The target is a type III secretion protein from Betaproteobacteria, possibly one domain of it: MEAGHYDSLLRRSADGVSLRQLRDIDQLDLDYVYAYAYQQFEAGEYEVAKRGFYMLVRIDHHGFDYWLALGLSCQRLDQHDEAIFCFSRSGALRLTDPRSSYFAGISYQIVDNREYAEKAFNASLKWCASHPEYQSLRAHVSRSLAACQQEN

The starting design is a 66-residue minibinder: DSEFFEELIELLFSLLDSVEEDIRFYRRSYDDDDDDDDDPPDLPPTAKVLLRILFKVFEQLFKSIQ

Modelled complex:
Amino acid sequence: MEAGHYDSLLRRSADGVSLRQLRDIDQLDLDYVYAYAYQQFEAGEYEVAKRGFYMLVRIDHHGFDYWLALGLSCQRLDQHDEAIFCFSRSGALRLTDPRSSYFAGISYQIVDNREYAEKAFNASLKWCASHPEYQSLRAHVSRSLAACQQEN
Amino acid sequence: DSEFFEELIELLFSLLDSVEEDIRFYRRSYDDDDDDDDDPPDLPPTAKVLLRILFKVFEQLFKSIQ
Repeated sequence: MEAGHYDSLLRRSADGVSLRQLRDIDQLDLDYVYAYAYQQFEAGEYEVAKRGFYMLVRIDHHGFDYWLALGLSCQRLDQHDEAIFCFSRSGALRLTDPRSSYFAGISYQIVDNREYAEKAFNASLKWCASHPEYQSLRAHVSRSLAACQQEN
Repeated sequence: DSEFFEELIELLFSLLDSVEEDIRFYRRSYDDDDDDDDDPPDLPPTAKVLLRILFKVFEQLFKSIQ
């Protein structure tokens, strides 16, 4: 599925139609679907996981965790344009969370967009400084940035 | 828009199929505690959740095509 297709479908959801008409869906039920999709992702069933997380973003397009998990599922499926779009959405939802830009950087690196990979890793490092709980992530980001810079 | 709800229904059926495949692995020798009841087999919790969501989406689809 093309990233433009996702953007078109999300624009309709952002107009609030799905939120208003689907408000009766219990959050506990959505949490259960999230847990199932996560289990499928951990089991390597990335297409099933992607479909679960995609349904969740269509029902609630303000879910940071839904967008992040959808992006990771796309990334594992080598759908990097879609993954980067998902990470841009999760990044907009939590501007200072370093995970979105880190994962976007990984996708940019894989598709040989070194310039944008470096920008994404640097942004992730900036946000790691604001969040001491991400010290382990900071180490991973630093190694990825160094590897990106050494490939002149 | 009915296209949006139709797409959600397609996703829900796909997820139900995935849950069904997982469950077949676990069903072959499960307890059939049949104390004179002809109760249908219990659905796993994930399938019950997906069906609840599916019914709500169907309800909205029917409203959208009036």

The site is mostly helical, with a loop running from Gln21 to Ile25. The binder's first helix lays Leu11, Leu12 and Leu15 against target Met55 and pairs Glu7 with target Arg58. Its second helix runs past target Tyr36, Tyr32 and Asp29 to the loop. All structures and outcomes here are model predictions, so experiments might show something different.

## Design 1: Ser18

Isoleucine in place of Ser18 is predicted to render the binder far less potent at binding the target. The serine rests against target Val48, and the mutant cannot be placed with confidence. A bulkier, β-branched side chain may not fit there. The starting design remains the parent.

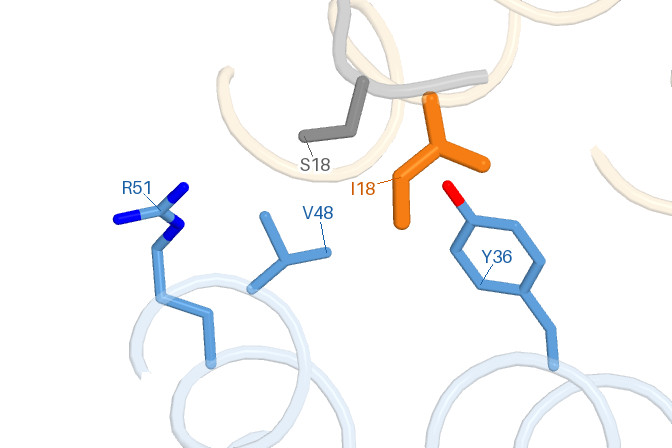
Isoleucine (orange) in place of Ser18 (gray), laid onto the parent's pose, with target Tyr36, Val48 and Arg51 (blue). In every panel, a dashed line is a polar contact in that particular model; the text goes by what most predictions agree on, which may be fewer bonds.

## Design 2: Phe5

In silico, tyrosine in place of Phe5 should not appreciably alter affinity. Both rings lie against target Gln21 and Leu22, and tyrosine adds a hydrogen bond to that glutamine. The bond may only replace one made with water. The parent stays.

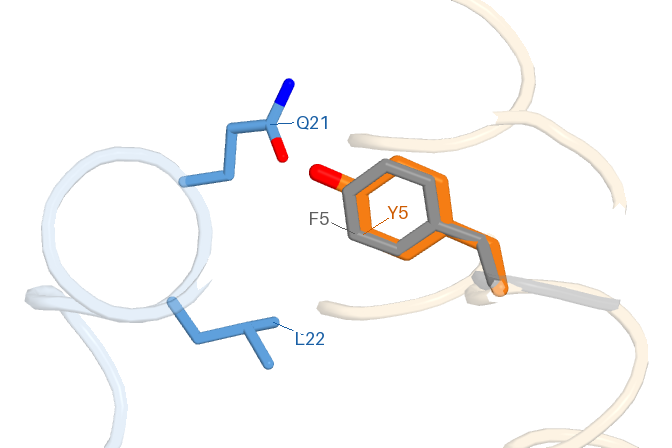
Tyrosine in place of Phe5, with target Gln21 and Leu22.

## Design 3: Glu7 and Leu12

Relative to the parent, tryptophan in place of Glu7 with glutamate in place of Leu12 seems to strongly disfavor the modelled complex. No reliable pose emerges. The first mutation removes the charge that pairs with target Arg58, and the second puts a charge where leucine covers target Met55. Either could be costly, and neither is kept.

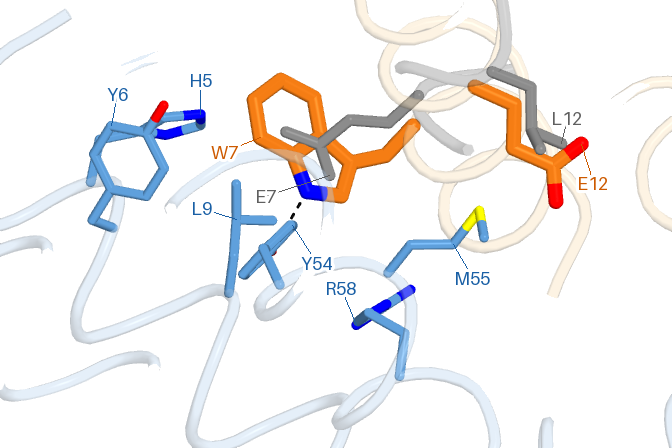
Tryptophan in place of Glu7 and glutamate in place of Leu12, with target Tyr54, Met55 and Arg58.

## Design 4: Leu8

With isoleucine in place of Leu8, predicted binding is better. Leucine only grazes target Leu22, Met55, Arg58 and Ile59, whereas isoleucine settles against the methionine. Branching nearer the backbone seems to suit this nonpolar patch, although binder Phe4 loses its contact with target Ser18. This becomes the parent.

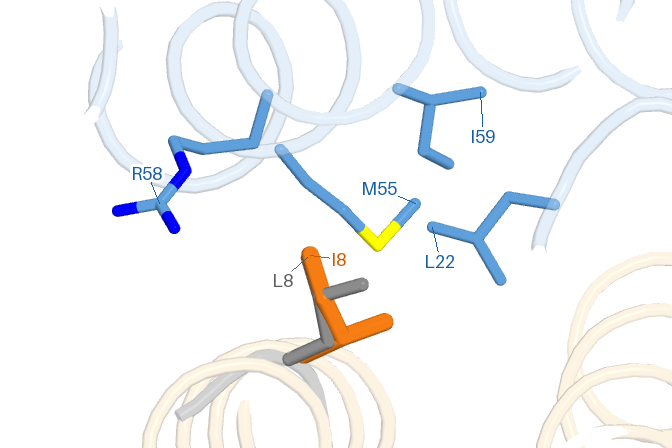
Isoleucine in place of Leu8, with target Leu22, Met55, Arg58 and Ile59.

## Design 5: Ile8 and Val49

What arginine in place of Ile8 and isoleucine in place of Val49 do, basically, is sharply reduce predicted binding. The model finds no convincing pose. Arginine brings a charge to the contact with target Met55, while isoleucine adds bulk against target Asp29 and Tyr32, so both are suspect. The pair is dropped.

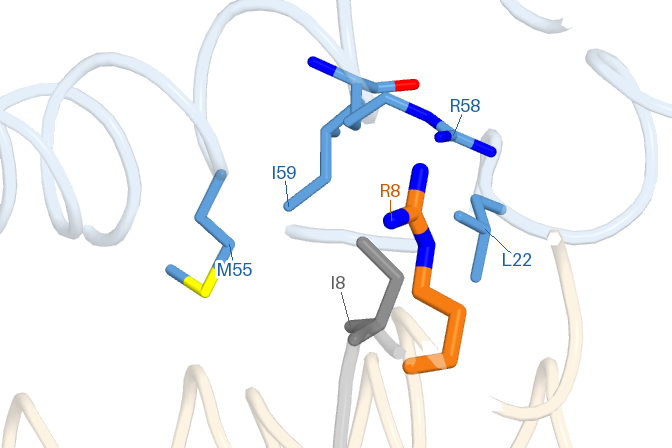
Arginine in place of Ile8, laid onto the parent's pose, with target Leu22, Met55, Arg58 and Ile59.

## Design 6: Glu7 and Val19

Introduced together, tryptophan in place of Glu7 and phenylalanine in place of Val19 are a major setback for computed binding. In the parent, Glu7 hydrogen-bonds to target Tyr54 and pairs with target Arg58, while Val19 touches target Tyr36. The mutant's placement is uncertain, but lost polar bonds or crowding by the rings could be responsible. The parent stays.

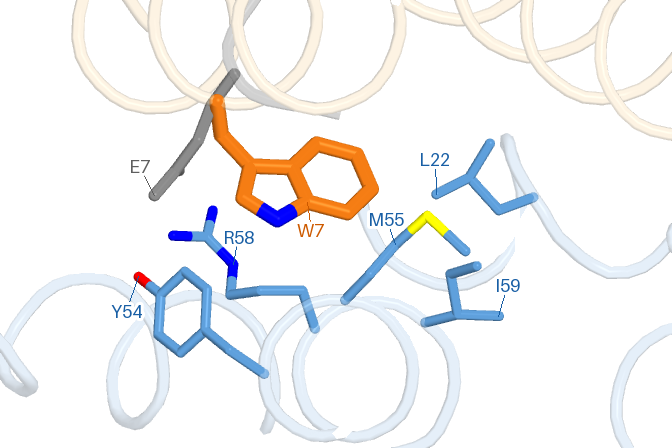
Tryptophan in place of Glu7, laid onto the parent's pose, with target Tyr54, Met55 and Arg58.

## Design 7: Leu15 and Ser18

Isoleucine in place of Leu15 and glutamate in place of Ser18 are expected to render the binder less potent. Glutamate keeps the contact with target Val48 and gains a salt bridge to target Arg51. Isoleucine still meets target Arg51 and Met55 but no longer reaches Gly52. Poorer packing may outweigh the new bridge, or position 18 may simply need a small residue. Neither is kept.

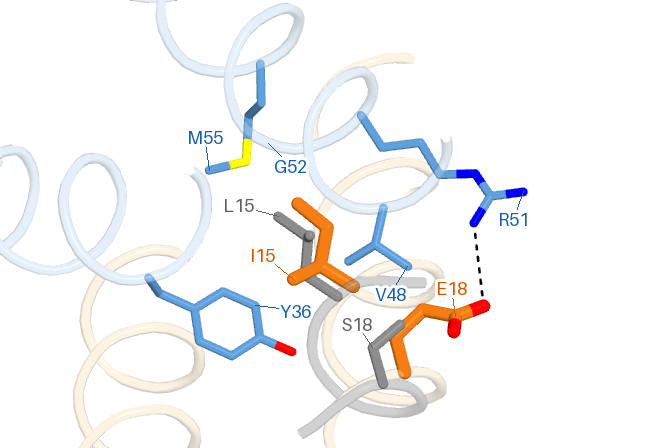
Isoleucine in place of Leu15 and glutamate in place of Ser18, with target Val48, Arg51, Gly52 and Met55.

## Design 8: Glu7 and Asp22

In silico, phenylalanine in place of Glu7 with glutamate in place of Asp22 should greatly lower affinity. There is no dependable pose, and the pair is dropped. The parent's Asp22 only brushes target Tyr36 and Gln40, and glutamate preserves its charge. Suspicion therefore falls on losing Glu7's bonds to target Tyr54 and Arg58, though that mutation is not tested alone.

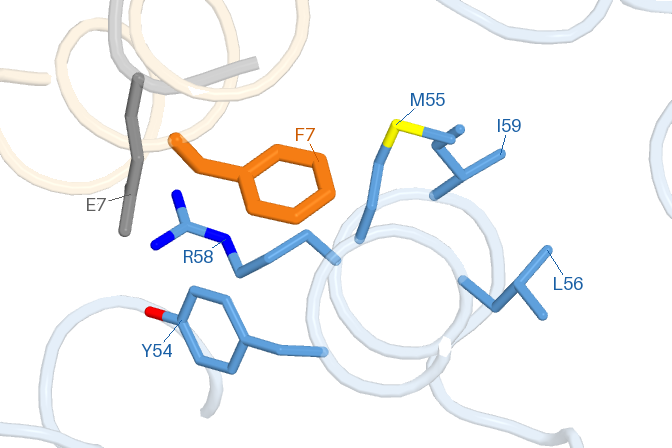
Phenylalanine in place of Glu7, laid onto the parent's pose, with target Tyr54, Met55 and Arg58.

## Design 9: Phe5 and Val49

Relative to the parent, tyrosine in place of Phe5 with threonine in place of Val49 seems to disfavor complex formation in the model. Phe5 has no stable contact in this parent, while tyrosine reaches target Leu22. Threonine keeps valine's contacts with target Asp29 and Tyr32, and binder Arg52 now leans on that aspartate. The contacts do not explain the loss, though partly burying threonine's hydroxyl might. The parent stays.

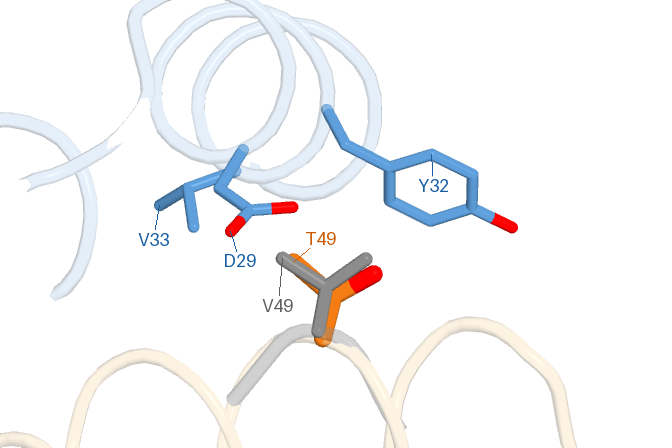
Threonine in place of Val49, with target Asp29, Tyr32 and Val33.

## Design 10: Leu15 and Arg52

With tryptophan in place of Leu15 and histidine in place of Arg52, predicted binding is far worse. The pose is unresolved. Leucine fits against target Arg51, Gly52 and Met55, where an indole is probably too large, and a mostly neutral histidine is unlikely to reproduce the salt bridge to target Asp29. Both are dropped.

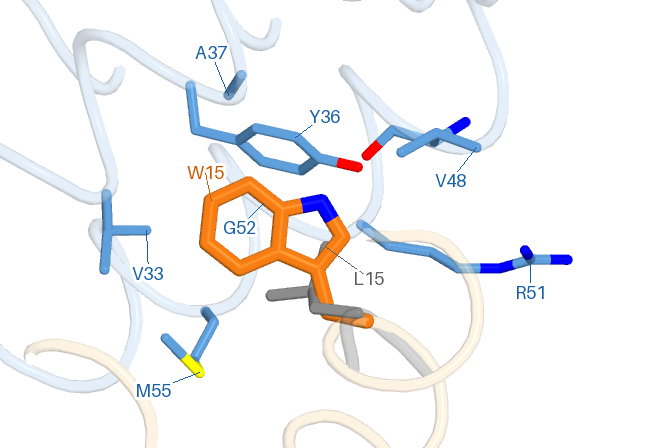
Tryptophan in place of Leu15, laid onto the parent's pose, with target Tyr36, Arg51, Gly52 and Met55.

## Design 11: Phe5

What isoleucine in place of Phe5 does is reduce predicted binding. Neither side chain holds a persistent target contact in this comparison, so the contacts offer no explanation. Phenylalanine stays.

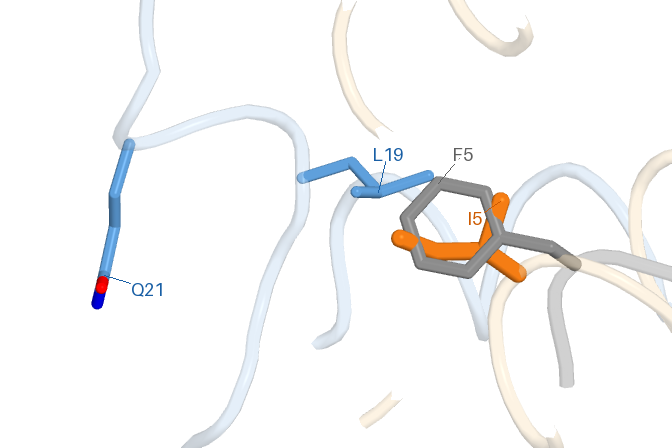
Isoleucine in place of Phe5, with target Leu19 and Gln21.

## Design 12: Glu3 and Val49

Introduced into this binder, aspartate in place of Glu3 and alanine in place of Val49 are a predicted improvement for binding. Position 3 has no consistent partner before or after. Alanine still touches target Asp29 and Tyr32, and binder Leu50 now reaches target Val33. Binder Ser18 also gains packing and a backbone hydrogen bond with target Tyr36. The smaller residue at 49 may let the helices seat more closely. Both mutations pass into the new parent.

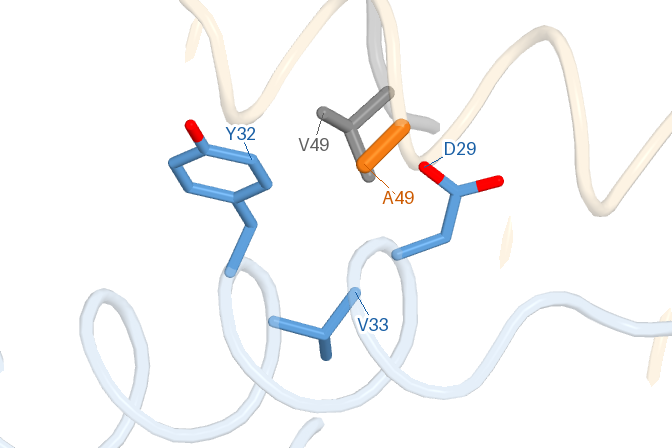
Alanine in place of Val49, with target Asp29, Tyr32 and Val33.

## Design 13: Leu50 and Arg52

Phenylalanine in place of Leu50 and serine in place of Arg52 are predicted to render the binder far less potent. The ring keeps target Val33 and adds target Tyr36, and binder Lys56 gains a hydrogen bond to the backbone of target Asp24. Serine, however, offers target Asp29 only a hydrogen bond, where arginine supplies packing and a salt bridge. The lost charge or a crowded ring could outweigh the gains. Neither is kept.

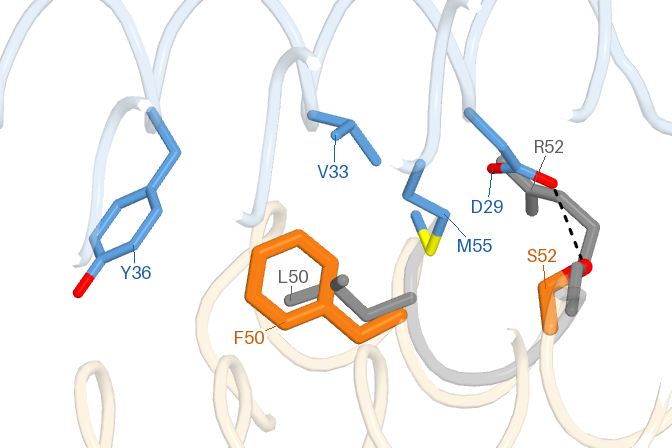
Phenylalanine in place of Leu50 and serine in place of Arg52, with target Asp29, Val33 and Tyr36.

## Design 14: Leu11 and Ile53

In silico, methionine in place of Leu11 with glutamine in place of Ile53 should lower affinity steeply. No trustworthy pose remains. In the parent, Leu11 sits against target Arg51, Tyr54 and Met55, and Ile53 against target Ile25 and Asp29. A more flexible chain at 11 and a polar amide at 53 could loosen the packing of both helices. The parent stays.

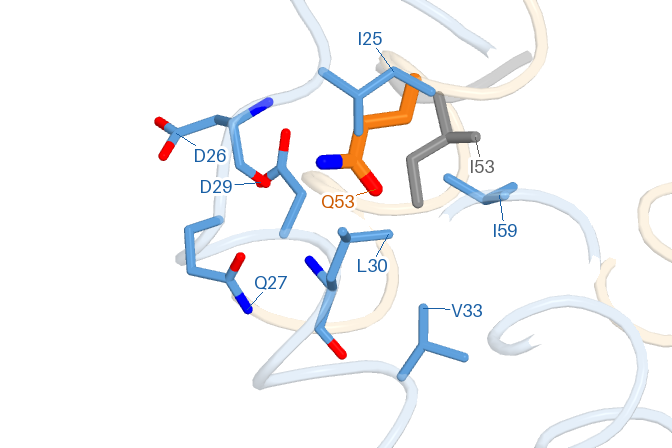
Glutamine in place of Ile53, laid onto the parent's pose, with target Ile25, Asp29 and Leu30.

## Design 15: Ala49

Relative to the parent, valine in place of Ala49 seems to disfavor the modelled complex. Contacts with target Asp29 and Tyr32 persist, but target Tyr36 loses its packing and backbone hydrogen bond from binder Ser18, along with its hydrogen bond from binder Asp22. This reversion isolates alanine's benefit and suggests that bulk on the second helix changes how the first one sits. Alanine stays.

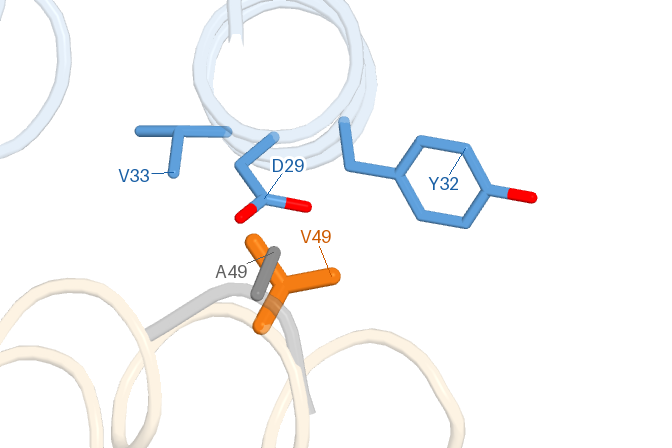
Valine in place of Ala49, with target Asp29, Tyr32 and Val33.

## Design 16: Phe4 and Asp42

With tyrosine in place of Phe4 and phenylalanine in place of Asp42, computed binding is better. Tyrosine retains the packing against target Leu22 and Arg58, adds target Gln21, and hydrogen-bonds to that arginine's backbone. Phe42, in the binder's loop, only skims target Tyr32, but its neighbor Leu43 now meets target Tyr36. Either mutation could supply the gain, and both are carried forward.

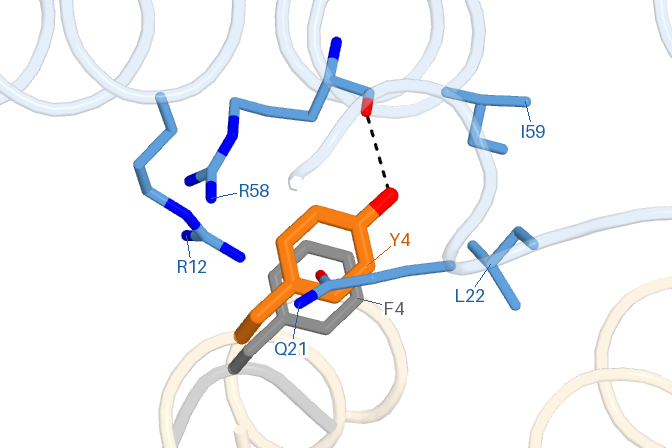
Tyrosine in place of Phe4, with the old binder laid onto the new pose, beside target Gln21, Leu22 and Arg58.

## Design 17: Arg52 and Lys56

What histidine in place of Arg52 and arginine in place of Lys56 do is reduce predicted binding. Histidine still touches target Asp29 but trades the salt bridge for a hydrogen bond. Arginine keeps target Ile25 and loses target Asp24. Farther off, binder Ser18 and Leu43 stop packing against target Tyr36, and the serine picks up target Val48. Weaker charge pairing may let the binder shift, though the mutations cannot be separated. Both are dropped.

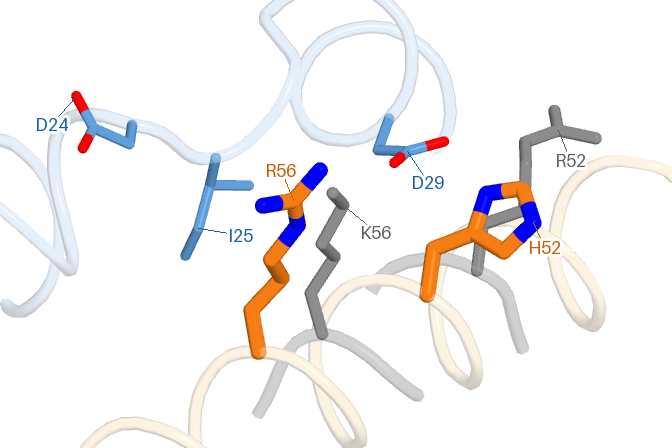
Histidine in place of Arg52 and arginine in place of Lys56, with target Asp24, Ile25 and Asp29.

## What this target wants

The best is design 16, which carries Asp3, Tyr4, Ile8, Phe42 and Ala49. Its interface is modelled with confidence, and it is predicted to bind far better than the start.

Its sequence is: DSDYFEEIIELLFSLLDSVEEDIRFYRRSYDDDDDDDDDPPFLPPTAKALLRILFKVFEQLFKSIQ

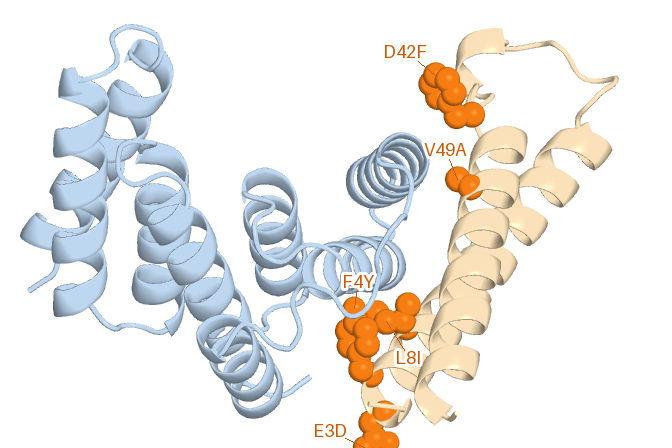
The final complex, with the target pale blue, the binder pale orange and the side chains that differ from the start as orange spheres.

On the binder's first helix, the predictions favor an aliphatic face of Ile8, Leu11, Leu12 and Leu15 around target Met55, flanked by Glu7 bonding to target Tyr54 and Arg58. Aromatic rings at binder positions 4 and 5 suit target Gln21 and Leu22. A small Ser18 joins binder Val19, Asp22 and Leu43 around target Tyr36.

On the second helix, they favor a small alanine at 49, aliphatic Leu50 and Ile53 against target Val33 and Ile25 respectively, and a positive arginine at 52 opposite target Asp29.

Single mutations argue against isoleucine at 5 or 18, leucine at 8 and valine at 49. Paired mutations argue, less directly, against aromatic bulk at 7, 15, 19 or 50, charged or polar groups at 8, 12 or 53, and giving up the arginine at 52.